# Shaping a nanobody against a STAS/SEC14 domain protein

Our target is a STAS/SEC14 domain-containing protein from a Rhodospirillaceae bacterium, and this sequence may be just one domain of it: MTERGGAGGLAHGIDRGVTYRIDPDRRLVVVTYIGAVTLDDIRTAQQMARADPAFDPGFAVLMDGLHADFSALSAEDLAKIARATPSARGGRRAIVVDTQLNYGLARMFSSISEAQGQGFPFALFDNLEDALRWLNG

Our binder starts as this 119-residue nanobody: QVQLQESGGGLVQAGGSLRLSCAASGTTVEYRGMGWYRQAPGKQREWVAGILYSDITLYADFVKGRFTISRDNAKNTVFLQMNSLKPEDTAVYYCNRMGPDGRTGLGPWGKGTQVTVSS

The predicted pose of the binder on its target:
Amino acid sequence: MTERGGAGGLAHGIDRGVTYRIDPDRRLVVVTYIGAVTLDDIRTAQQMARADPAFDPGFAVLMDGLHADFSALSAEDLAKIARATPSARGGRRAIVVDTQLNYGLARMFSSISEAQGQGFPFALFDNLEDALRWLNG
Amino acid sequence: QVQLQESGGGLVQAGGSLRLSCAASGTTVEYRGMGWYRQAPGKQREWVAGILYSDITLYADFVKGRFTISRDNAKNTVFLQMNSLKPEDTAVYYCNRMGPDGRTGLGPWGKGTQVTVSS
Repeated sequence: MTERGGAGGLAHGIDRGVTYRIDPDRRLVVVTYIGAVTLDDIRTAQQMARADPAFDPGFAVLMDGLHADFSALSAEDLAKIARATPSARGGRRAIVVDTQLNYGLARMFSSISEAQGQGFPFALFDNLEDALRWLNG
Repeated sequence: QVQLQESGGGLVQAGGSLRLSCAASGTTVEYRGMGWYRQAPGKQREWVAGILYSDITLYADFVKGRFTISRDNAKNTVFLQMNSLKPEDTAVYYCNRMGPDGRTGLGPWGKGTQVTVSS
């Protein structure tokens, strides 16, 4: 179910899921979410990416959720994800979602980001172009 | 305004091939997940294939390796190469931006392009 790969890795025939690709040349991890996403999906993908020999905690992470529905996630779930993603040595992390469909997530994300300030390792975007630009800046 | 123009359909005998094109404006196909959909008479529109950022491709089970989705970012165009066509592939084919469920098209829908496969 979970796919691994370098450049050119492919998601395989699933209705929903999470896949990742590590691009060492760009120092970038791309995690792609498809369909209705649960906390377990996110945690499993994080665990698998961290175990991948190509993983480097200094790489930037793009979480491409533009084609995912995160409405099942709660504020508590986001807090668990944030605690499991320490930023001490990590690169920038961008989350991309369709904010019209995931309005509740966007509001929860904004509230948590304000409360945690500069210690919060994620930035939220509604398009890949802005996210990629921010990750490179 | 998102505008999508499908082309490349036609009449073909079973076993033949067609290449569909989707010229897009108002969205950037490199960064916006794009899908192909089809609708046969009396049927609901169904997802066929998708292409996401970083060239991640997805296919419905009925494709079984016969179709290939691709894109040309410079032309902002998405393609569907259809090989080994069968009469049951007869439908109007549409492209669209993929929604957050990974299948549903966001609309608006174009006119589509008719694919007719004769035995």

Let's look at the site. The target's strands present Thr19, Arg21, Val30, Thr32 and Leu62, a helix adds Leu128, Glu129 and Leu132, and loops supply Ile14, Asp15, Ile34 and Leu66 through Asp69. Numbering is sequential along each chain, so it follows no antibody scheme.

All the structures and effects we discuss come from a structure prediction model, and real binding may differ. Each mutant is made from, and compared with, the best design so far, which we call the working design.

## 1. G33S

We begin in CDR1, where the backbone of Gly33 hydrogen bonds to target His67. With serine, predicted affinity falls sharply. The model cannot place the nanobody reliably, perhaps because this position has little room for a side chain.

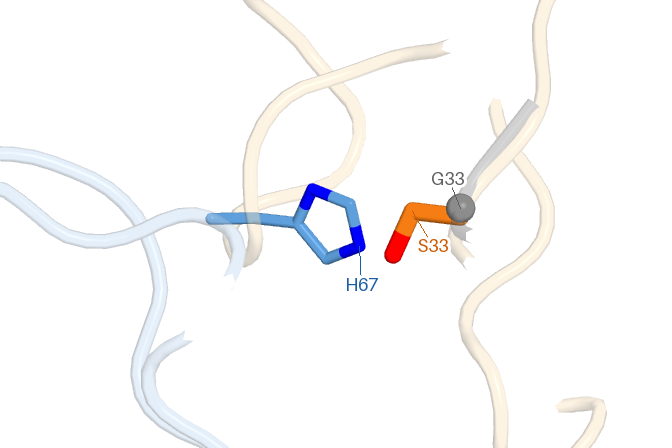
G33S is overlaid on the earlier pose beside target His67, with the old side chain gray, the new one orange and target residues blue. The close-ups each come from a single predicted structure, whose polar contacts are dashed; only those that persist from model to model count as bonds in the text.

## 2. S54P

Ser54, in CDR2, hydrogen bonds to target Arg21. Predicted affinity rises with proline, and this becomes the working design. The ring rests against target Arg21 and Val30, so nonpolar contact, and possibly a stiffer loop, seems to outweigh the lost bond.

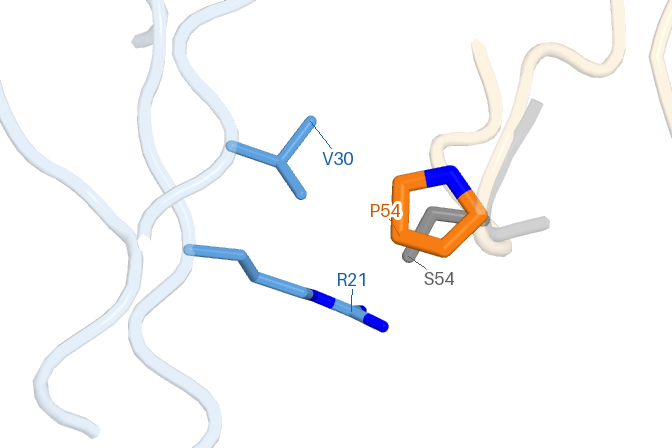
S54P is shown with target Arg21 and Val30.

## 3. G99V+P100G

In CDR3, Gly99 grazes target His67, while Pro100 makes a backbone hydrogen bond with target Ala68 and touches target Asp98 and Leu101. The pair raises predicted affinity, so we keep both.

Val99 still only brushes target His67, whose hydrogen bond passes from the backbone of binder Gly33 to that of Gly100. The loop may settle more comfortably, but we cannot credit either substitution alone.

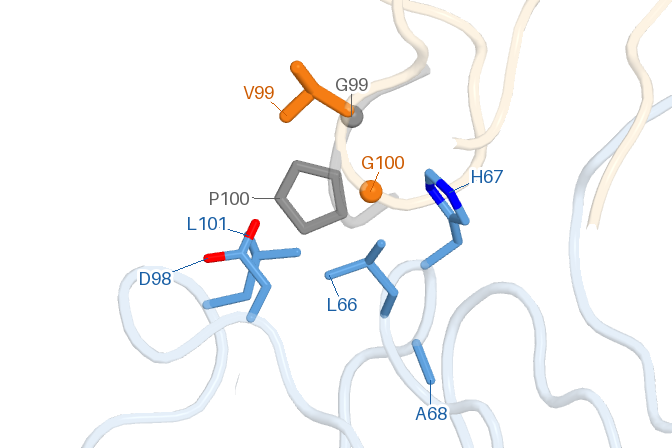
G99V+P100G is shown with target Leu66, His67, Ala68, Asp98 and Leu101.

## 4. Y53F

Binder Tyr53, in CDR2, lies on a hydrophobic patch of target Val30, Leu62, Leu128 and Leu132. Removing its hydroxyl leaves predicted affinity about level, and tyrosine stays. Phenylalanine meets the same residues, suggesting that the ring does the work.

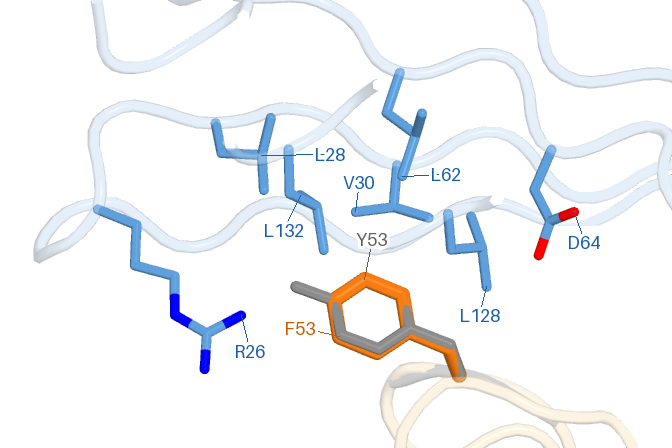
Y53F is shown among target residues including Val30, Leu62, Leu128 and Leu132.

## 5. Y53R

Now arginine replaces that tyrosine on the same patch. Predicted affinity falls steeply, and no dependable pose emerges. A charge is probably costly to bury among valine and leucines.

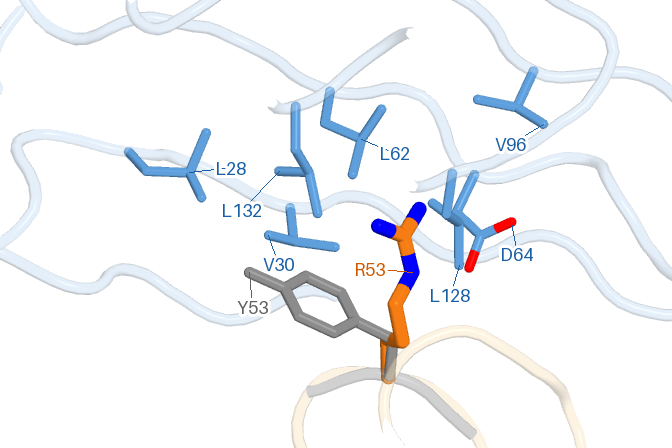
Y53R is overlaid on the earlier pose near target Val30, Leu62, Leu128 and Leu132.

## 6. G33N

In the working design, Gly33 only skims target His67. Asparagine brings a large fall in predicted affinity.

Yet it hydrogen bonds to target Asp64 and His67, and binder Glu30 gains a salt bridge to target Arg26. Meanwhile, binder Tyr53 loses target Leu128. Fitting a side chain here may disturb nearby packing, and added contacts need not mean a better design.

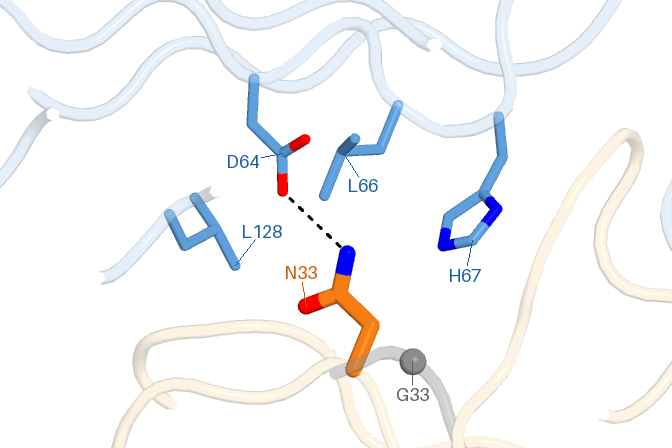
G33N is shown with target Asp64, Leu66, His67 and Leu128.

## 7. Y31F

Tyr31, in CDR1, leans on target Glu129 and Leu132. Predicted affinity holds roughly steady with phenylalanine, so we retain tyrosine. Both contacts persist, and binder Gly33 regains its bond to target His67. This hydroxyl looks dispensable too.

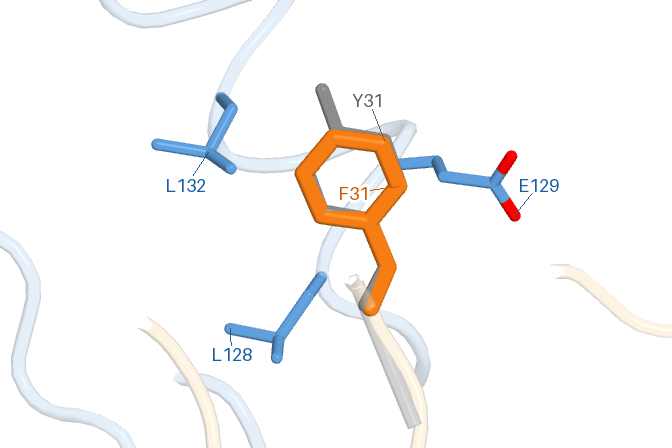
Y31F is shown with target Leu128, Glu129 and Leu132.

## 8. G33Y

Next, an aromatic ring goes in at binder Gly33, which lightly touches target His67. Predicted affinity falls a long way. The model finds no convincing complex, again consistent with a shortage of space.

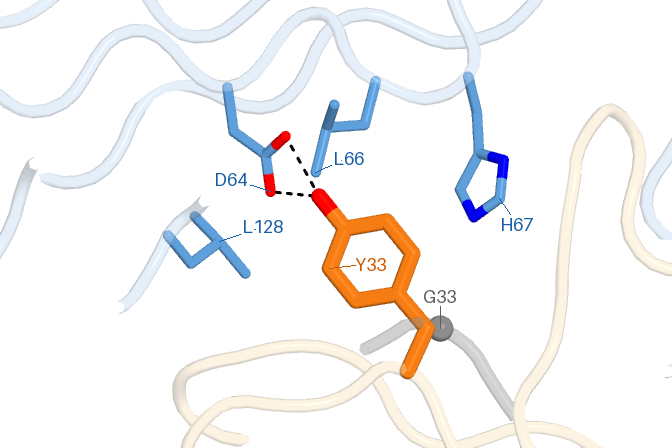
G33Y is shown with target Asp64, Leu66, His67 and Leu128.

## 9. D101P

Asp101, in CDR3, sits against target Ile14. With proline, predicted affinity rises, and we carry this mutant forward.

The nanobody shifts, bringing Pro101 onto target His67, Ala68 and Asp69. Binder Met98 takes over the backbone bond to His67 from Gly100, and binder Arg103 gains a hydrogen bond to the backbone of target Asp15. Proline may brace the loop in a shape that fits, apparently enough to offset binder Asp61 nearing the like charge of target Asp15.

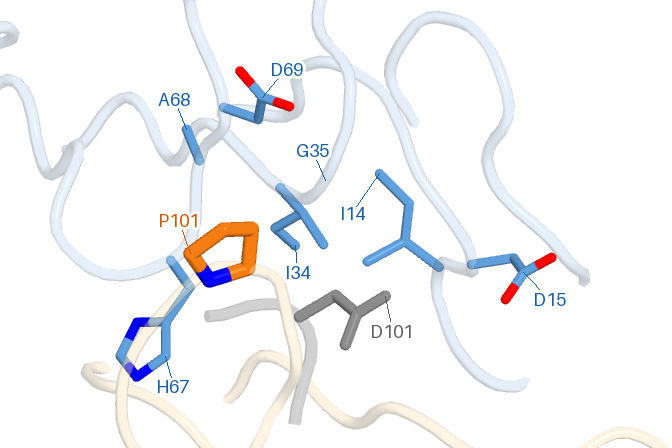
D101P is shown with target residues including Ile14, His67, Ala68 and Asp69.

## 10. G100N

Binder Gly100 now hydrogen bonds with target Leu66, backbone to backbone. Predicted affinity falls when asparagine replaces it. In an altered pose, Asn100 meets target Gly35 instead, while binder Pro54 loses target Val30 and binder Ile56 loses target Arg21. Glycine probably permits a backbone approach that a side chain hinders.

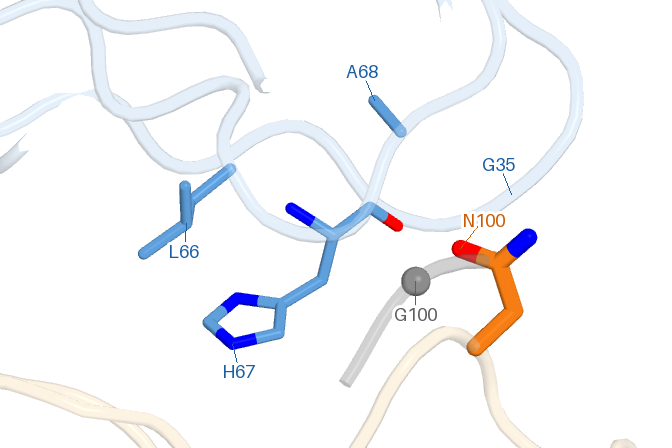
G100N is shown with target Gly35, Leu66, His67 and Ala68.

## 11. L52S

Leu52, in CDR2, nestles against target Ile34 and His67. Serine causes a steep fall in predicted affinity. With no trustworthy pose to inspect, we can only infer that a small polar group cannot replace leucine's hydrophobic bulk.

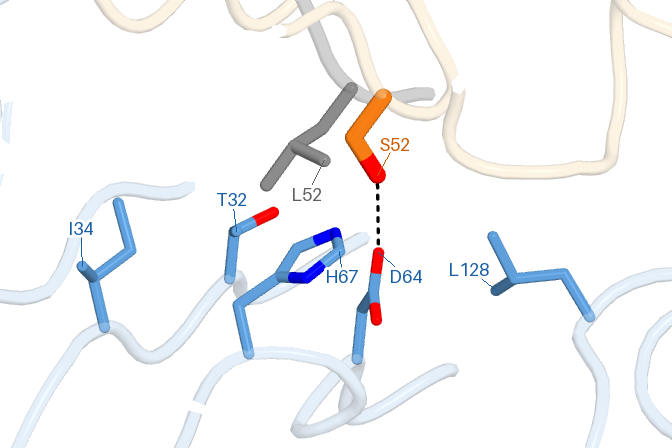
L52S is shown with target residues including Thr32, Ile34 and His67.

## 12. D55F+G100D

Asp55, in CDR2, forms a salt bridge with target Arg21, and binder Gly100 bonds to target Leu66. For this pair, predicted affinity falls sharply.

Phe55 still touches Arg21 but cannot pair with its charge. The pose moves, Asp100 meets target Gly35, and binder Pro101 leaves target His67 through Asp69. Either substitution could be responsible.

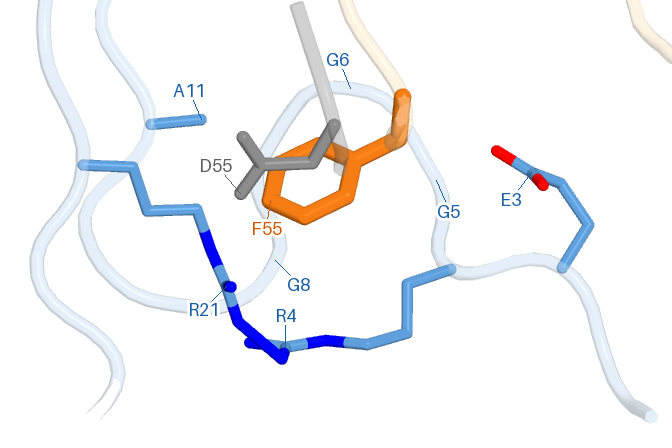
D55F is shown with target residues including Arg4, Ala11 and Arg21.

## 13. D55R+G100L

The same binder positions, partners of target Arg21 and Leu66, now receive arginine and leucine. Predicted affinity falls far below that of the working design.

Arg55 finds no lasting contact, Leu100 lies against target Ile34 in a shifted pose, and binder Ile56 and Leu58 lose some packing. Repulsion from target Arg21 and the loss of glycine are both plausible causes, and we cannot separate them.

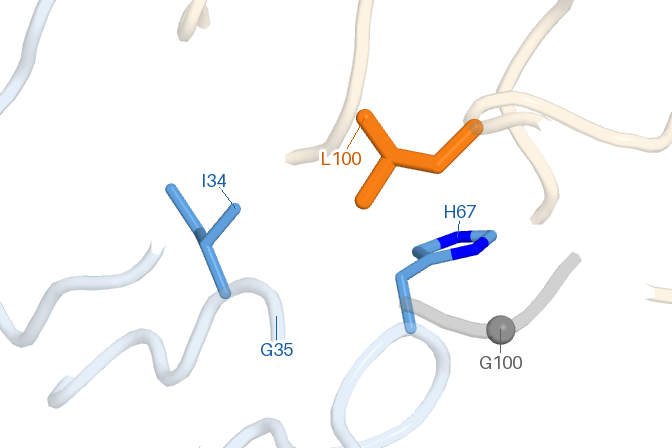
G100L is shown with target Ile34, Gly35 and His67, the old binder overlaid on the new pose.

## 14. G33A+I56R

Binder Gly33 grazes target His67, while Ile56, in CDR2, spans target Thr19, Arg21 and Thr32. We see a large fall in predicted affinity, and the nanobody's placement becomes uncertain. Alanine may crowd its surroundings, arginine may repel target Arg21, or both.

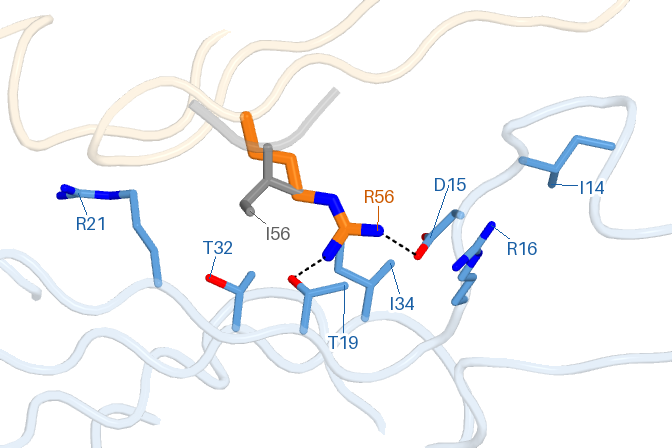
I56R is shown with target residues including Thr19, Arg21 and Thr32.

## 15. I56S+L58F

Here we shrink binder Ile56, which covers target Thr19, Arg21 and Thr32, and enlarge binder Leu58, which touches target Ile14 and Ile34. Predicted affinity falls heavily. No reliable structure tells us why, though serine might leave a gap and phenylalanine might fit poorly.

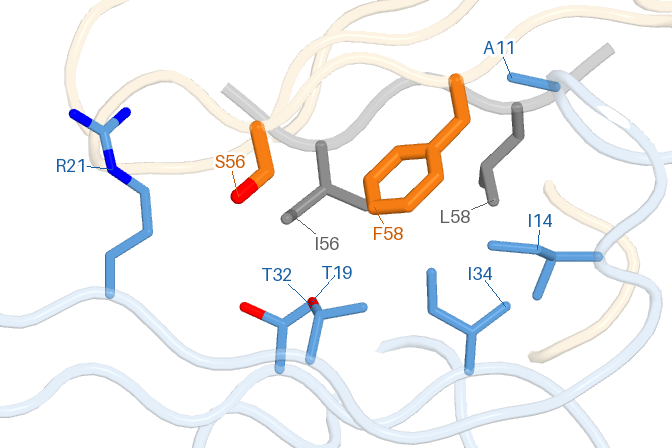
I56S+L58F is shown with target Ala11, Ile14, Thr19, Arg21, Thr32 and Ile34.

## 16. Y53F

We revisit binder Tyr53, which now hydrogen bonds to target Arg26 as well as covering the hydrophobic patch. Predicted affinity is essentially unchanged, and tyrosine remains. Phenylalanine keeps the patch and touches Arg26, which gains a salt bridge from binder Glu30. The hydroxyl's bond seems either minor or compensated.

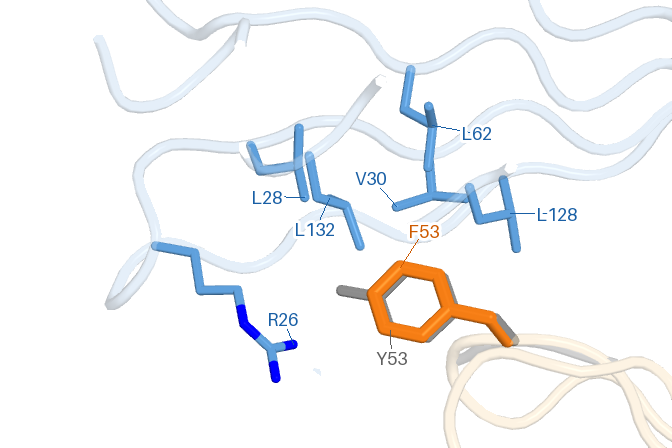
Y53F is shown with target Arg26, Leu28, Val30, Leu62, Leu128 and Leu132.

## 17. Y53Q+L58Q

Glutamine replaces both binder Tyr53, on the target's hydrophobic patch and Arg26, and binder Leu58, on target Ile14 and Ile34. Predicted affinity falls greatly, with no credible pose. Polar amides probably suit these oily surfaces poorly, though we cannot apportion the loss.

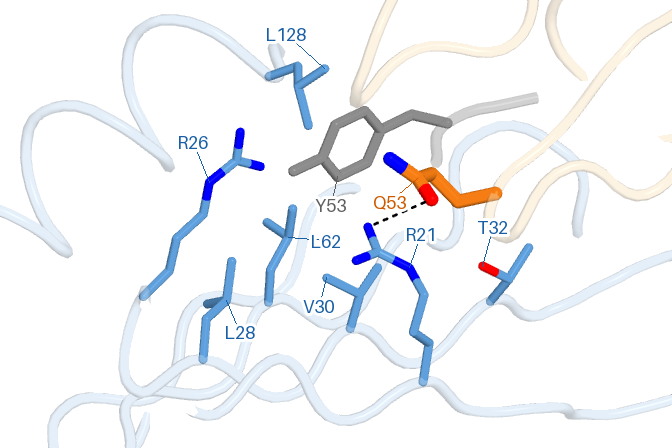
Y53Q is shown with target residues including Arg26, Val30, Leu62 and Leu128.

## What this target wants

The best design carries S54P+G99V+P100G+D101P, with a confidently modelled interface and predicted affinity far above the start: QVQLQESGGGLVQAGGSLRLSCAASGTTVEYRGMGWYRQAPGKQREWVAGILYPDITLYADFVKGRFTISRDNAKNTVFLQMNSLKPEDTAVYYCNRMVGPGRTGLGPWGKGTQVTVSS

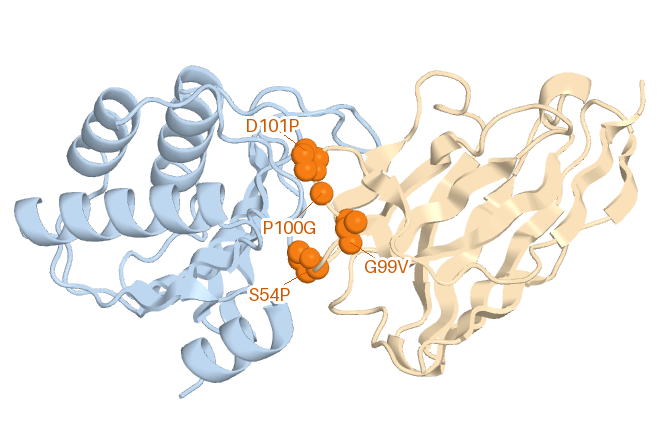
The final complex shows the target in pale blue, the binder in pale orange and side chains that differ from the start as orange spheres.

The predictions favor a largely hydrophobic CDR2. Binder position 53 wants an aromatic ring, tyrosine or phenylalanine, over target Val30, Leu62, Leu128 and Leu132, flanked by binder Leu52 and Pro54. Either ring also serves at binder position 31. The predictions support keeping binder Asp55 opposite target Arg21, along with binder Ile56 and Leu58, although those three change only in paired substitutions.

In CDR3, they favor Gly100 and Pro101 against the target's Leu66 to Asp69 loop, with binder Val99 of unknown individual value. They argue against adding a side chain at binder position 33 or 100, and against polar or charged replacements for the hydrophobic residues of CDR2.